# A minibinder for a Polaribacter MerR family transcriptional regulator

The starting design is a 75-residue minibinder that lays its first and third helices against its target, a MerR family transcriptional regulator from Polaribacter.

Target sequence: MEYNIIASPLANSTYLQNIDYLEMHWSEKEVINFITKVSDIIIILKLSPETFKKWEKDKTIHKVEVLKQITLYYQIATKDVELLLFFNNLQDPNKLNEFLQ

Starting design: MFEFVSAILRILIRELRRGGEDDPEEFEEEFEVFFSELRRRKEETDDPEEKRQYEIFLRILERLYERFLEKVRRR

Modelled complex:
């Protein structure tokens, strides 16, 4: 069975914000690496969304490191994987709970 | 939306790494189709937030595509 990928508005905006962040503060190589790794993760999520570990604070949420500074949080539903947030640890490490509540 | 845009971004990045070595004109034609499809989807959706997300995706794609064109012109 193949899951549908649905991105929340927050996931869409943080995906784009992280691309802008990487372009501004890092390099084109890091932008390319981020986009490539997200694409590879999505392929895995479509077939085996249970692959990545659960978040300690809410076991219904899974997390996967995309880059050392950026983590994807997502949830698994019956037919869908919902992307919740691409969280950047370097910008505001204390706001994760606010975003996911 | 996300899957379509991320697939396009992956294709563009692969071509950026290759420098357009096979047939840059064919890739340019294919990418124009991608741009047209994204613009069409932006116009078709009734959700204002989805329209805004397509606009942002289009701007990112345009920036990366310009880098591709710059590499092709340097050959």
């Amino acid at each position: 069975m193949e899951y549908n990928i649905i991105a929340s508005p927050l996931a869409n905006s943080t995906y784009l914000q992280n691309i802008d962040y990487l372009e501004m503060h890092w390099s084109e190589k890091e932008v390319i690496n981020f986009i490539t790794k997200v694409s590879d993760i999505i392929i895995i999520l479509k077939l085996s969304p249970e692959t990545f570990k659960k978040w300690e604070k809410d076991k219904t949420i899974h997390k996967v490191e995309v880059l050392k500074q950026i983590t994807l949080y997502y949830q698994i539903a019956t037919k869908d994987v919902e992307l919740l947030l691409f969280f950047n640890n370097l910008q505001d490490p204390n706001k994760l709970n606010e975003f996911l509540q | 939306m996300f899957e379509f845009v991320s697939a396009i971004l992956r294709i563009l990045i692969r071509e950026l790494r290759r420098g357009g070595e096979d047939d840059p004109e064919e890739f340019e034609e294919e990418f124009e189709v991608f741009f047209s499809e994204l613009r069409r989807r932006k116009e078709e959706t009734d959700d204002p937030e989805e329209k805004r997300q397509y606009e942002i995706f289009l701007r990112i794609l345009e920036r990366l595509y310009e880098r591709f064109l710059e590499k092709v012109r340097r050959r």

On binder helix 1, F2 sits in a pocket formed by target A7, Y15, V38, I42, L83 and F86, while binder L9 and I13 continue a nonpolar stripe. Binder E3 and R10 form salt bridges with target K46 and D40, respectively. Helix 3 covers target L16 with I56, F57 and I60, and extends R63 and R67 toward an acidic patch of target D20, E23 and E28.

All structures and effects here are computed predictions, not measurements. Each design is compared with the parent sequence, the best so far, and its replacements carry forward only if it does better. Replacements always refer to the binder.

## Helix 3 and the acidic patch

Problem: Binder E49 has no steady contact, and R63 pairs with target D20 and E23. Do E49R and R63K make this a better binder?

Solution: No, it is predicted to be worse. No reliable placement on the target emerges. Lysine may span two carboxylates less well than arginine's broad charged group, though E49R could also be responsible.

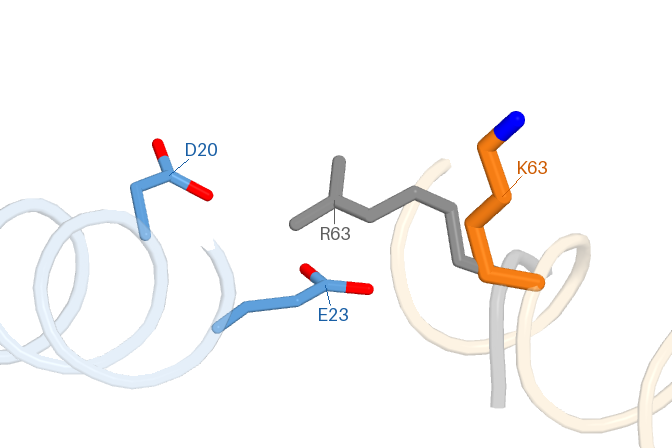
R63K is overlaid on the parent's pose near target D20 and E23, with the old side chain gray, the new one orange and target residues blue. Only one of the repeated predictions is pictured each time, with dashes for its possible hydrogen bonds; a bond that most other predictions lack is treated as absent in the text.

Problem: Binder L16 grazes target E28, and binder I56 rests on target L16. How would you rate L16F with I56K?

Solution: Beneficial, by prediction, and both enter the parent sequence. Binder F16 reaches target I32, while K56 still covers target L16 and adds a salt bridge to D20. Lysine's nonpolar stem and charged tip plausibly suit this boundary between greasy and acidic surface, but either replacement could supply the gain.

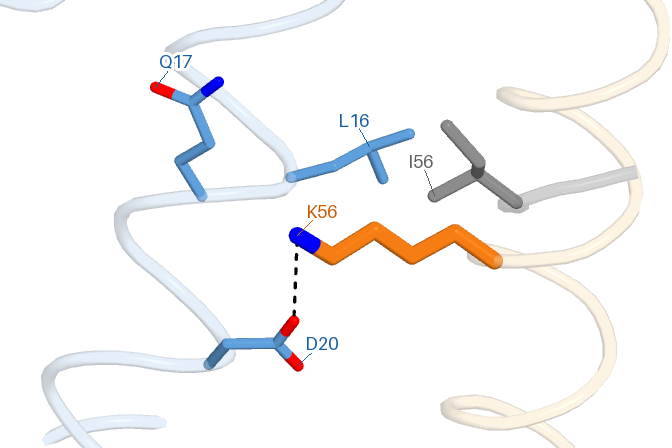
I56K is shown with target L16, Q17 and D20.

## Along the face of helix 1

Problem: Binder S6 brushes target Y15 and S39, while R10 lies against S39 and pairs with D40. Would S6F with R10Q count as affinity-maturing?

Solution: No, predicted affinity erodes. F6 meets target S39 and I42, Q10 hardly reaches S39, and binder E3 loses target I5 and K46. The bulky ring may nudge the start of the helix out of position.

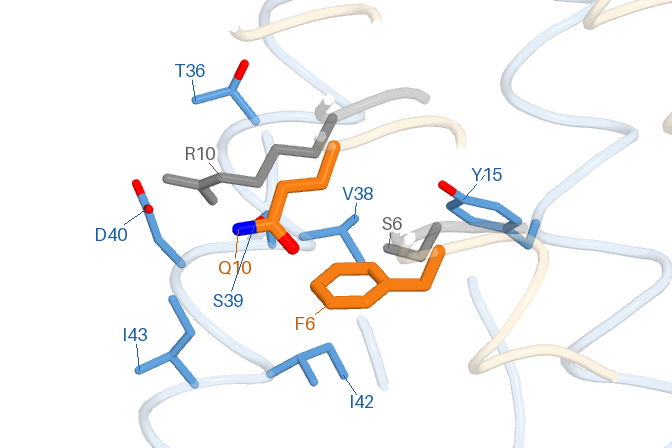
S6F and R10Q are shown with target Y15, S39, D40 and I42.

Problem: Binder F2 fills its pocket, E3 contacts target I5 and K46, and Q53 skims target P9, N12, S13 and L16. What do F2K, E3R and Q53A do to binding?

Solution: They severely impair modelled binding, leaving the docking uncertain. Likely costs are a charge in a nonpolar pocket and an arginine facing the positive target K46.

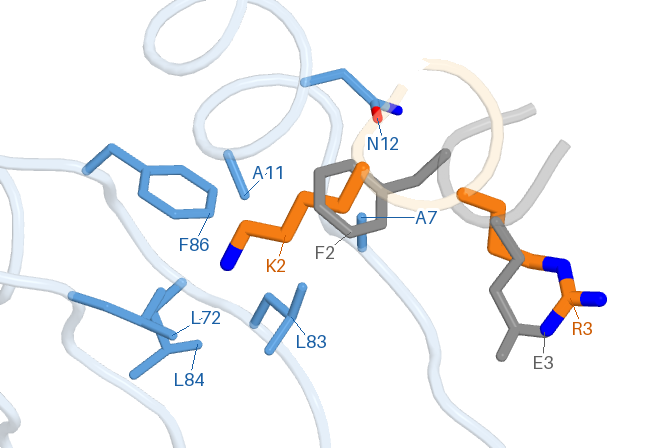
F2K and E3R are overlaid on the parent's pose near target A7, L83 and F86.

Problem: Binder R10 contacts target S39 and D40, and F57 covers target L16. Do R10Q and F57L improve complementarity?

Solution: No, predicted binding worsens. Q10 touches and hydrogen-bonds to target S39 but lacks the salt bridge, and L57 only grazes target L16. Thinner packing may be the cost, with polar glutamine offering little in return.

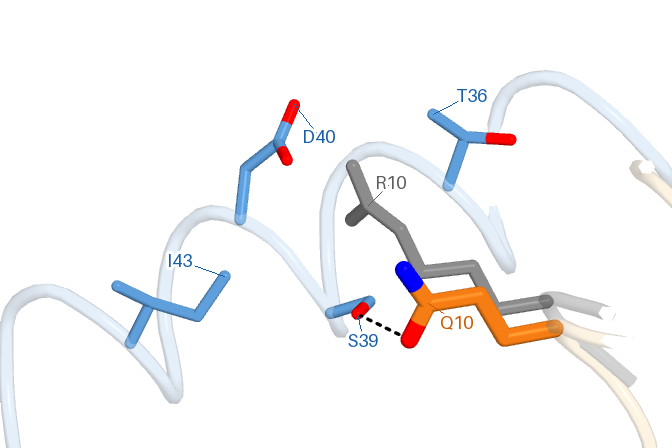
R10Q is shown with target T36, S39, D40 and I43.

Problem: Binder L9 rests on target Y15 and I35, and I13 on target I32 and I35. Would L9Q with I13E bind any differently from the parent sequence?

Solution: Yes, more weakly in the prediction. The binder adopts another pose, with Q9 against target I42 and hydrogen-bonded to S39, and E13 paired with target K46. These polar bonds apparently cannot replace the nonpolar stripe.

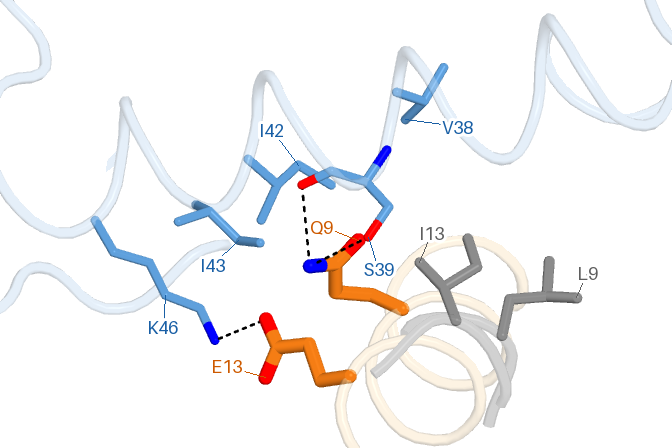
L9Q and I13E appear near target S39, I42 and K46, with the parent overlaid on this design's pose.

Problem: Binder M1, just before helix 1, brushes target L16, while L64 on helix 3 has no steady contact. Do M1G and L64M make a better binder?

Solution: No, a much worse one is predicted, with no dependable placement. The parent's contacts do not explain the loss.

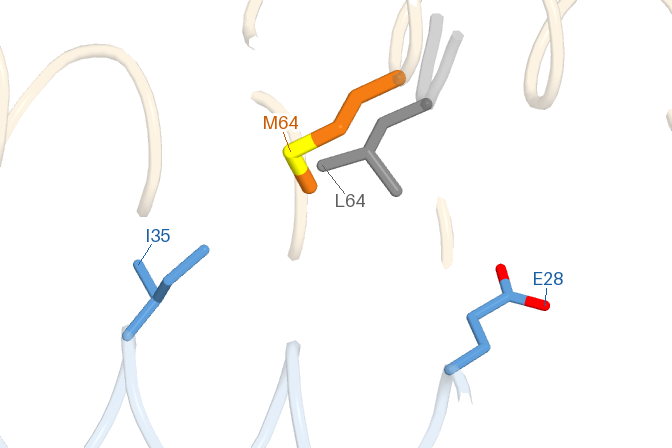
L64M is shown with target E28 and I35.

## The nonpolar pocket and the contacts beyond it

Problem: Binder F2 occupies the pocket, and I13 meets target I32 and I35. How would you rate F2Y with I13L?

Solution: Very harmful, by prediction, and the complex is poorly defined. Both replacements look conservative, but a hydroxyl can be costly to bury and leucine branches differently from isoleucine. Either might spoil a close fit.

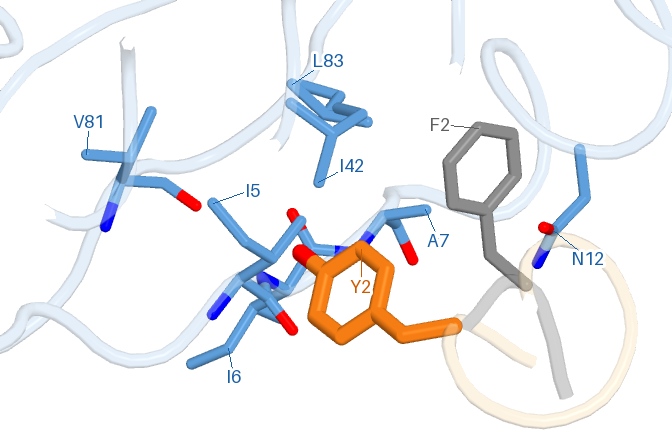
F2Y is overlaid on the parent's pose near target A7, N12, I42 and L83.

Problem: Binder L9 touches target Y15 and I35, R63 pairs with target D20 and E23, and R67 with E23 and E28. Would L9V, R63K and R67W mature affinity?

Solution: No, computed affinity falls sharply, and no convincing pose remains. Valine shortens a packing side chain while the acidic patch loses both arginine partners, so both helices may suffer.

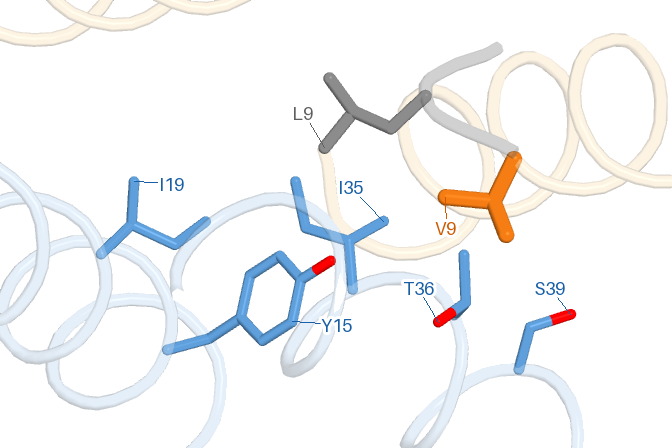
L9V is shown with target Y15, I19 and I35.

Problem: Binder F2 sits in the pocket, sharing target Y15 with binder L9, which also touches target I35. What do F2W and L9M do to binding?

Solution: They greatly impair predicted binding, and the binder's position is unresolved. Both side chains remain hydrophobic, which suggests that size and shape matter too. Tryptophan may overfill the pocket.

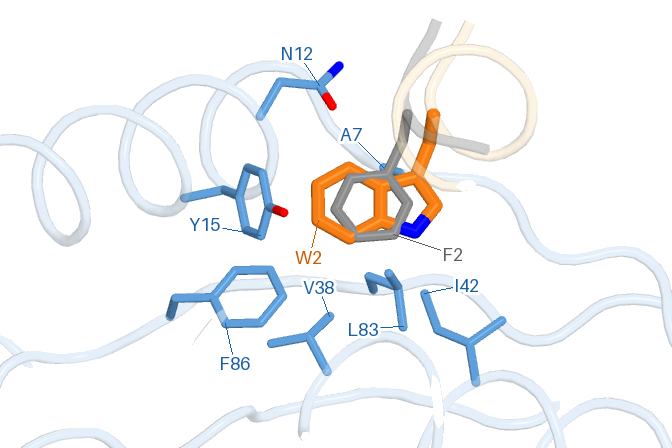
F2W is shown with target A7, Y15, V38, I42, L83 and F86.

Problem: Binder F2 fills the pocket, while K56 covers target L16 and pairs with D20. Do F2Y and K56W improve complementarity?

Solution: No, modelled binding worsens. Y2 loses target A7 and F86, though its backbone hydrogen-bonds to N12. W56 lies on target L16, Q17 and D20, trading the salt bridge for a hydrogen bond, and binder F16 gains target E28. The new contacts probably fail to repay the poorer pocket fit and lost charge pair.

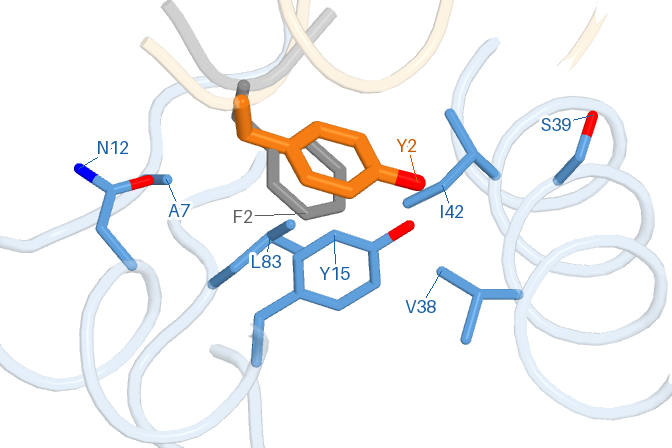
F2Y is shown with target N12, Y15, V38, I42 and L83.

Problem: Binder E3 touches target I5 and pairs with K46, while binder R63 bridges target D20 and E23. Would E3D with R63H change binding?

Solution: Yes, it is expected to be far weaker, and no trustworthy arrangement appears. Aspartate has less reach, and histidine is short and mostly uncharged, so salt bridges may fail at both sites.

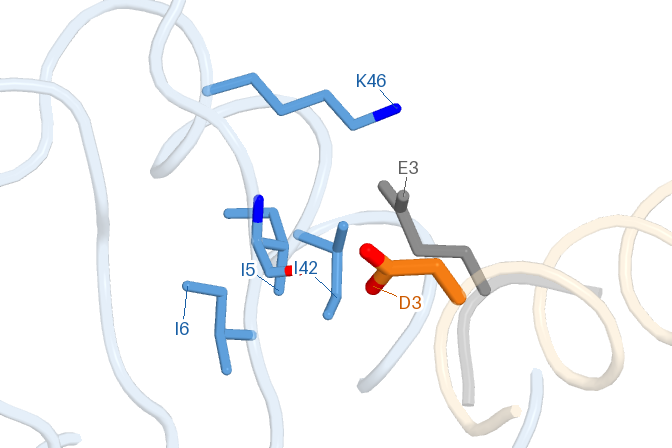
E3D is shown with target I5, I6, I42 and K46.

Problem: Binder F2 holds the pocket, R10 contacts target S39 and D40, and R17 skims target I32, N33 and T36. Do F2L, R10Y and R17Y make a better binder?

Solution: No, the prediction is far worse, with no clear docking. Leucine may underfill the pocket, although its effect cannot be separated from that of the tyrosines.

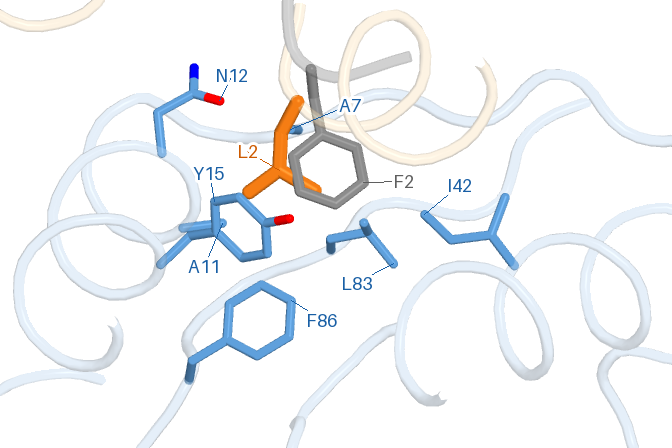
F2L is shown with target A7, Y15, I42, L83 and F86.

Problem: Binder V5 lightly touches target Y15, and F16 rests on target I32. How would you rate V5Y with F16N?

Solution: Strongly harmful to predicted binding, with the pose left in doubt. Tyrosine may crowd target Y15, while small, polar asparagine is probably a poor partner for I32.

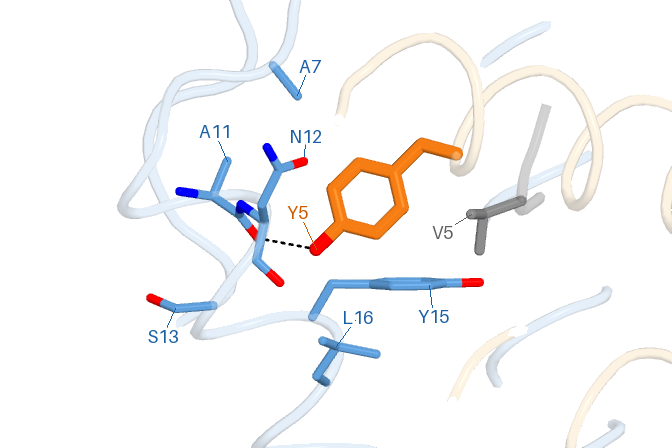
V5Y is shown with target N12, Y15 and L16.

Problem: Binder Q53 brushes the surface around target N12, and R63 pairs with target D20 and E23. Would Q53F with R63Y be affinity-maturing?

Solution: No, modelled affinity drops steeply, and no firm placement is found. Tyrosine cannot supply arginine's charge, a plausible cause, though the ring at position 53 may also fit poorly.

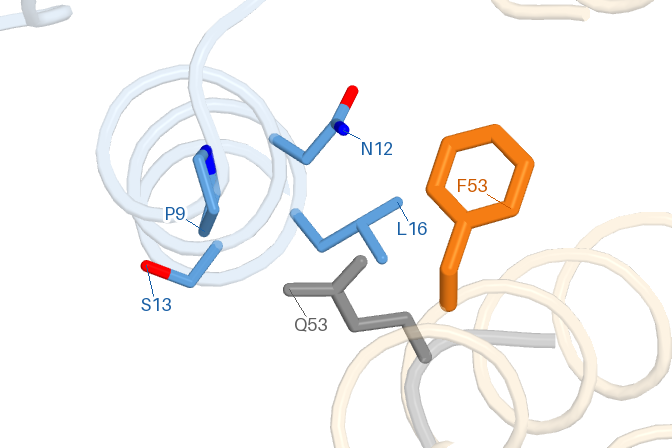
Q53F is overlaid on the parent's pose near target P9, N12, S13 and L16.

Problem: Binder F2 occupies the pocket, R17 grazes target I32, N33 and T36, and I60 meets target L16, I19 and D20. What do F2E, R17K and I60K do to binding?

Solution: They badly impair computed binding, and the geometry becomes unreliable. Charges now occupy packing positions on both helices, and stripping water from them is probably expensive.

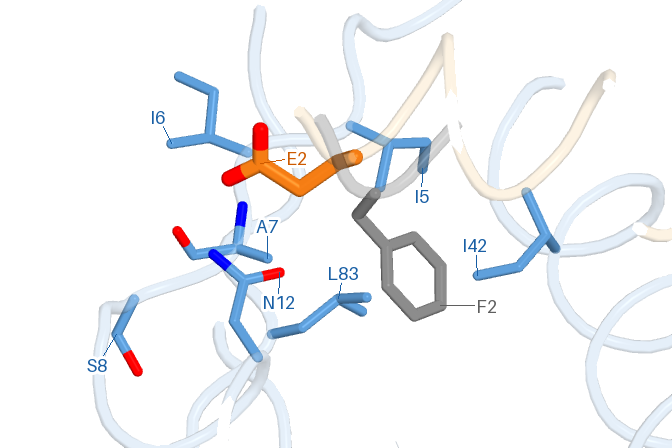
F2E is overlaid on the parent's pose near target A7, I42 and L83.

## The rim of the interface

Problem: Binder R17 skims target I32, N33 and T36, while R67 bridges target E23 and E28. Do R17D and R67K improve complementarity?

Solution: No, predicted binding worsens. D17 makes no steady contact, and K67 touches and pairs with target E28 but loses E23. Charge alone may be insufficient where arginine reaches both acids.

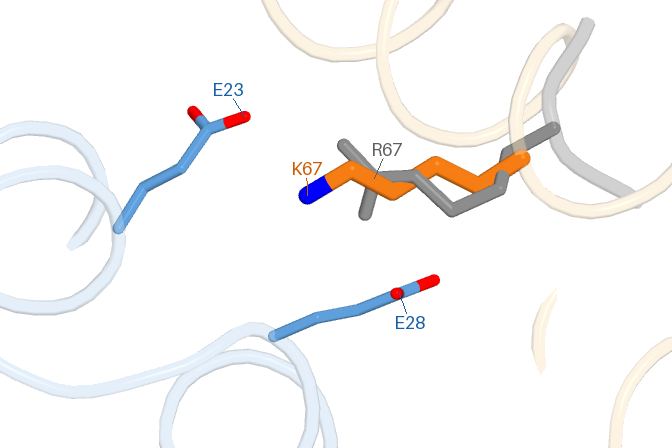
R67K is shown with target E23 and E28.

Problem: Binder R10 lies against target S39 and pairs with D40, while binder R52 has no steady contact. Would R10M with R52E bind any differently?

Solution: Yes, far more strongly by prediction, and both join the parent sequence. M10 lies across target I35, T36 and S39, and binder F68 gains target E28 and I32. Methionine's flexible, nonpolar chain seems to repay the lost salt bridge with packing that glutamine does not provide. E52 makes no steady contact but could contribute through overall charge or helix positioning.

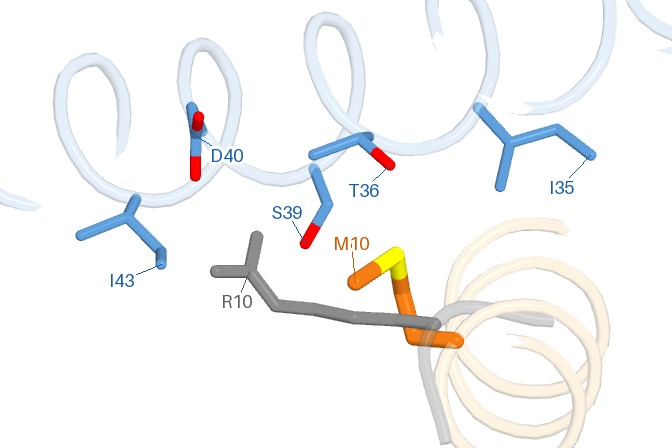
R10M is shown with target I35, T36, S39 and D40.

Problem: Binder Q53 now hydrogen-bonds to the backbone of target P9, while binder E15 on helix 1 and the terminal R75 lack steady contacts. Do E15F, Q53I and R75Q make a better binder?

Solution: Yes, a better one is predicted, and all three are kept. I53 rests against target N12, suggesting that compact packing can stand in for the hydrogen bond. F15 and Q75 have no steady target partner, so contacts do not explain any share they have in the gain.

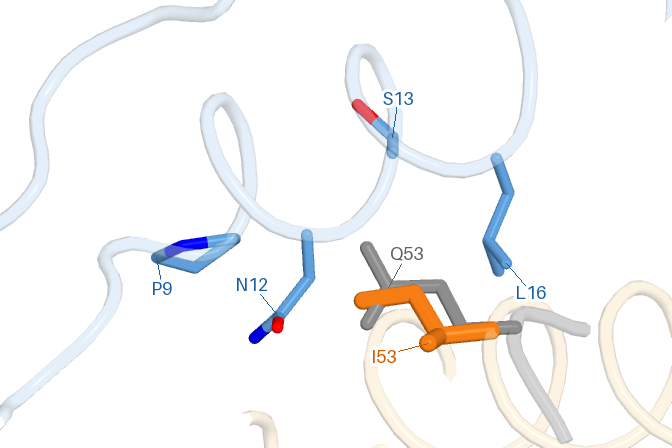
Q53I is shown with target P9, N12, S13 and L16.

## The whole interface

The best design carries R10M, E15F, L16F, R52E, Q53I, I56K and R75Q. It is predicted to bind far better than the start, with a confidently modelled interface in which binder E49 also touches target P9 and binder K71 pairs with target E28.

Final design: MFEFVSAILMILIRFFRRGGEDDPEEFEEEFEVFFSELRRRKEETDDPEEKEIYEKFLRILERLYERFLEKVRRQ

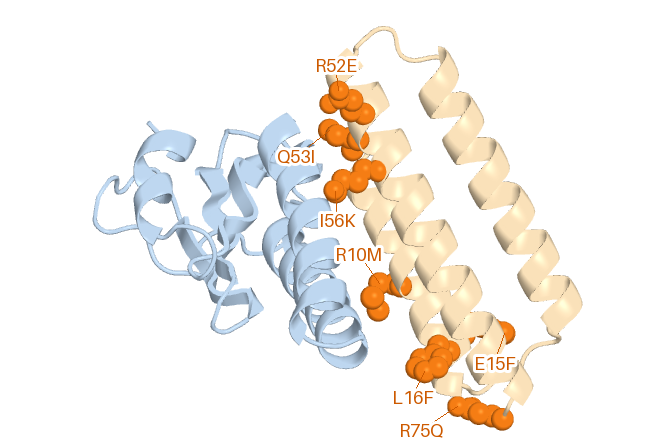
The final complex shows the target in pale blue and the binder in pale orange, with side chains that differ from the start as orange spheres.

Every design combines replacements, so preferences at single positions are inferences. On helix 1, the predictions favor phenylalanine at position 2 for the pocket and glutamate at 3 for target K46. They also favor a nonpolar stripe of binder L9, M10, I13 and F16 across target Y15, I32, I35 and T36.

On helix 3, they favor binder I53 against target N12, and binder F57 and I60 over target L16. Long, positive side chains suit the acidic patch: lysine at 56 for target D20, and arginines at 63 and 67 to span target D20, E23 and E28.

The predictions argue against resizing or charging the pocket residue, putting polar groups into the nonpolar stripe, and shortening or neutralizing the side chains that reach target K46 and the acidic patch.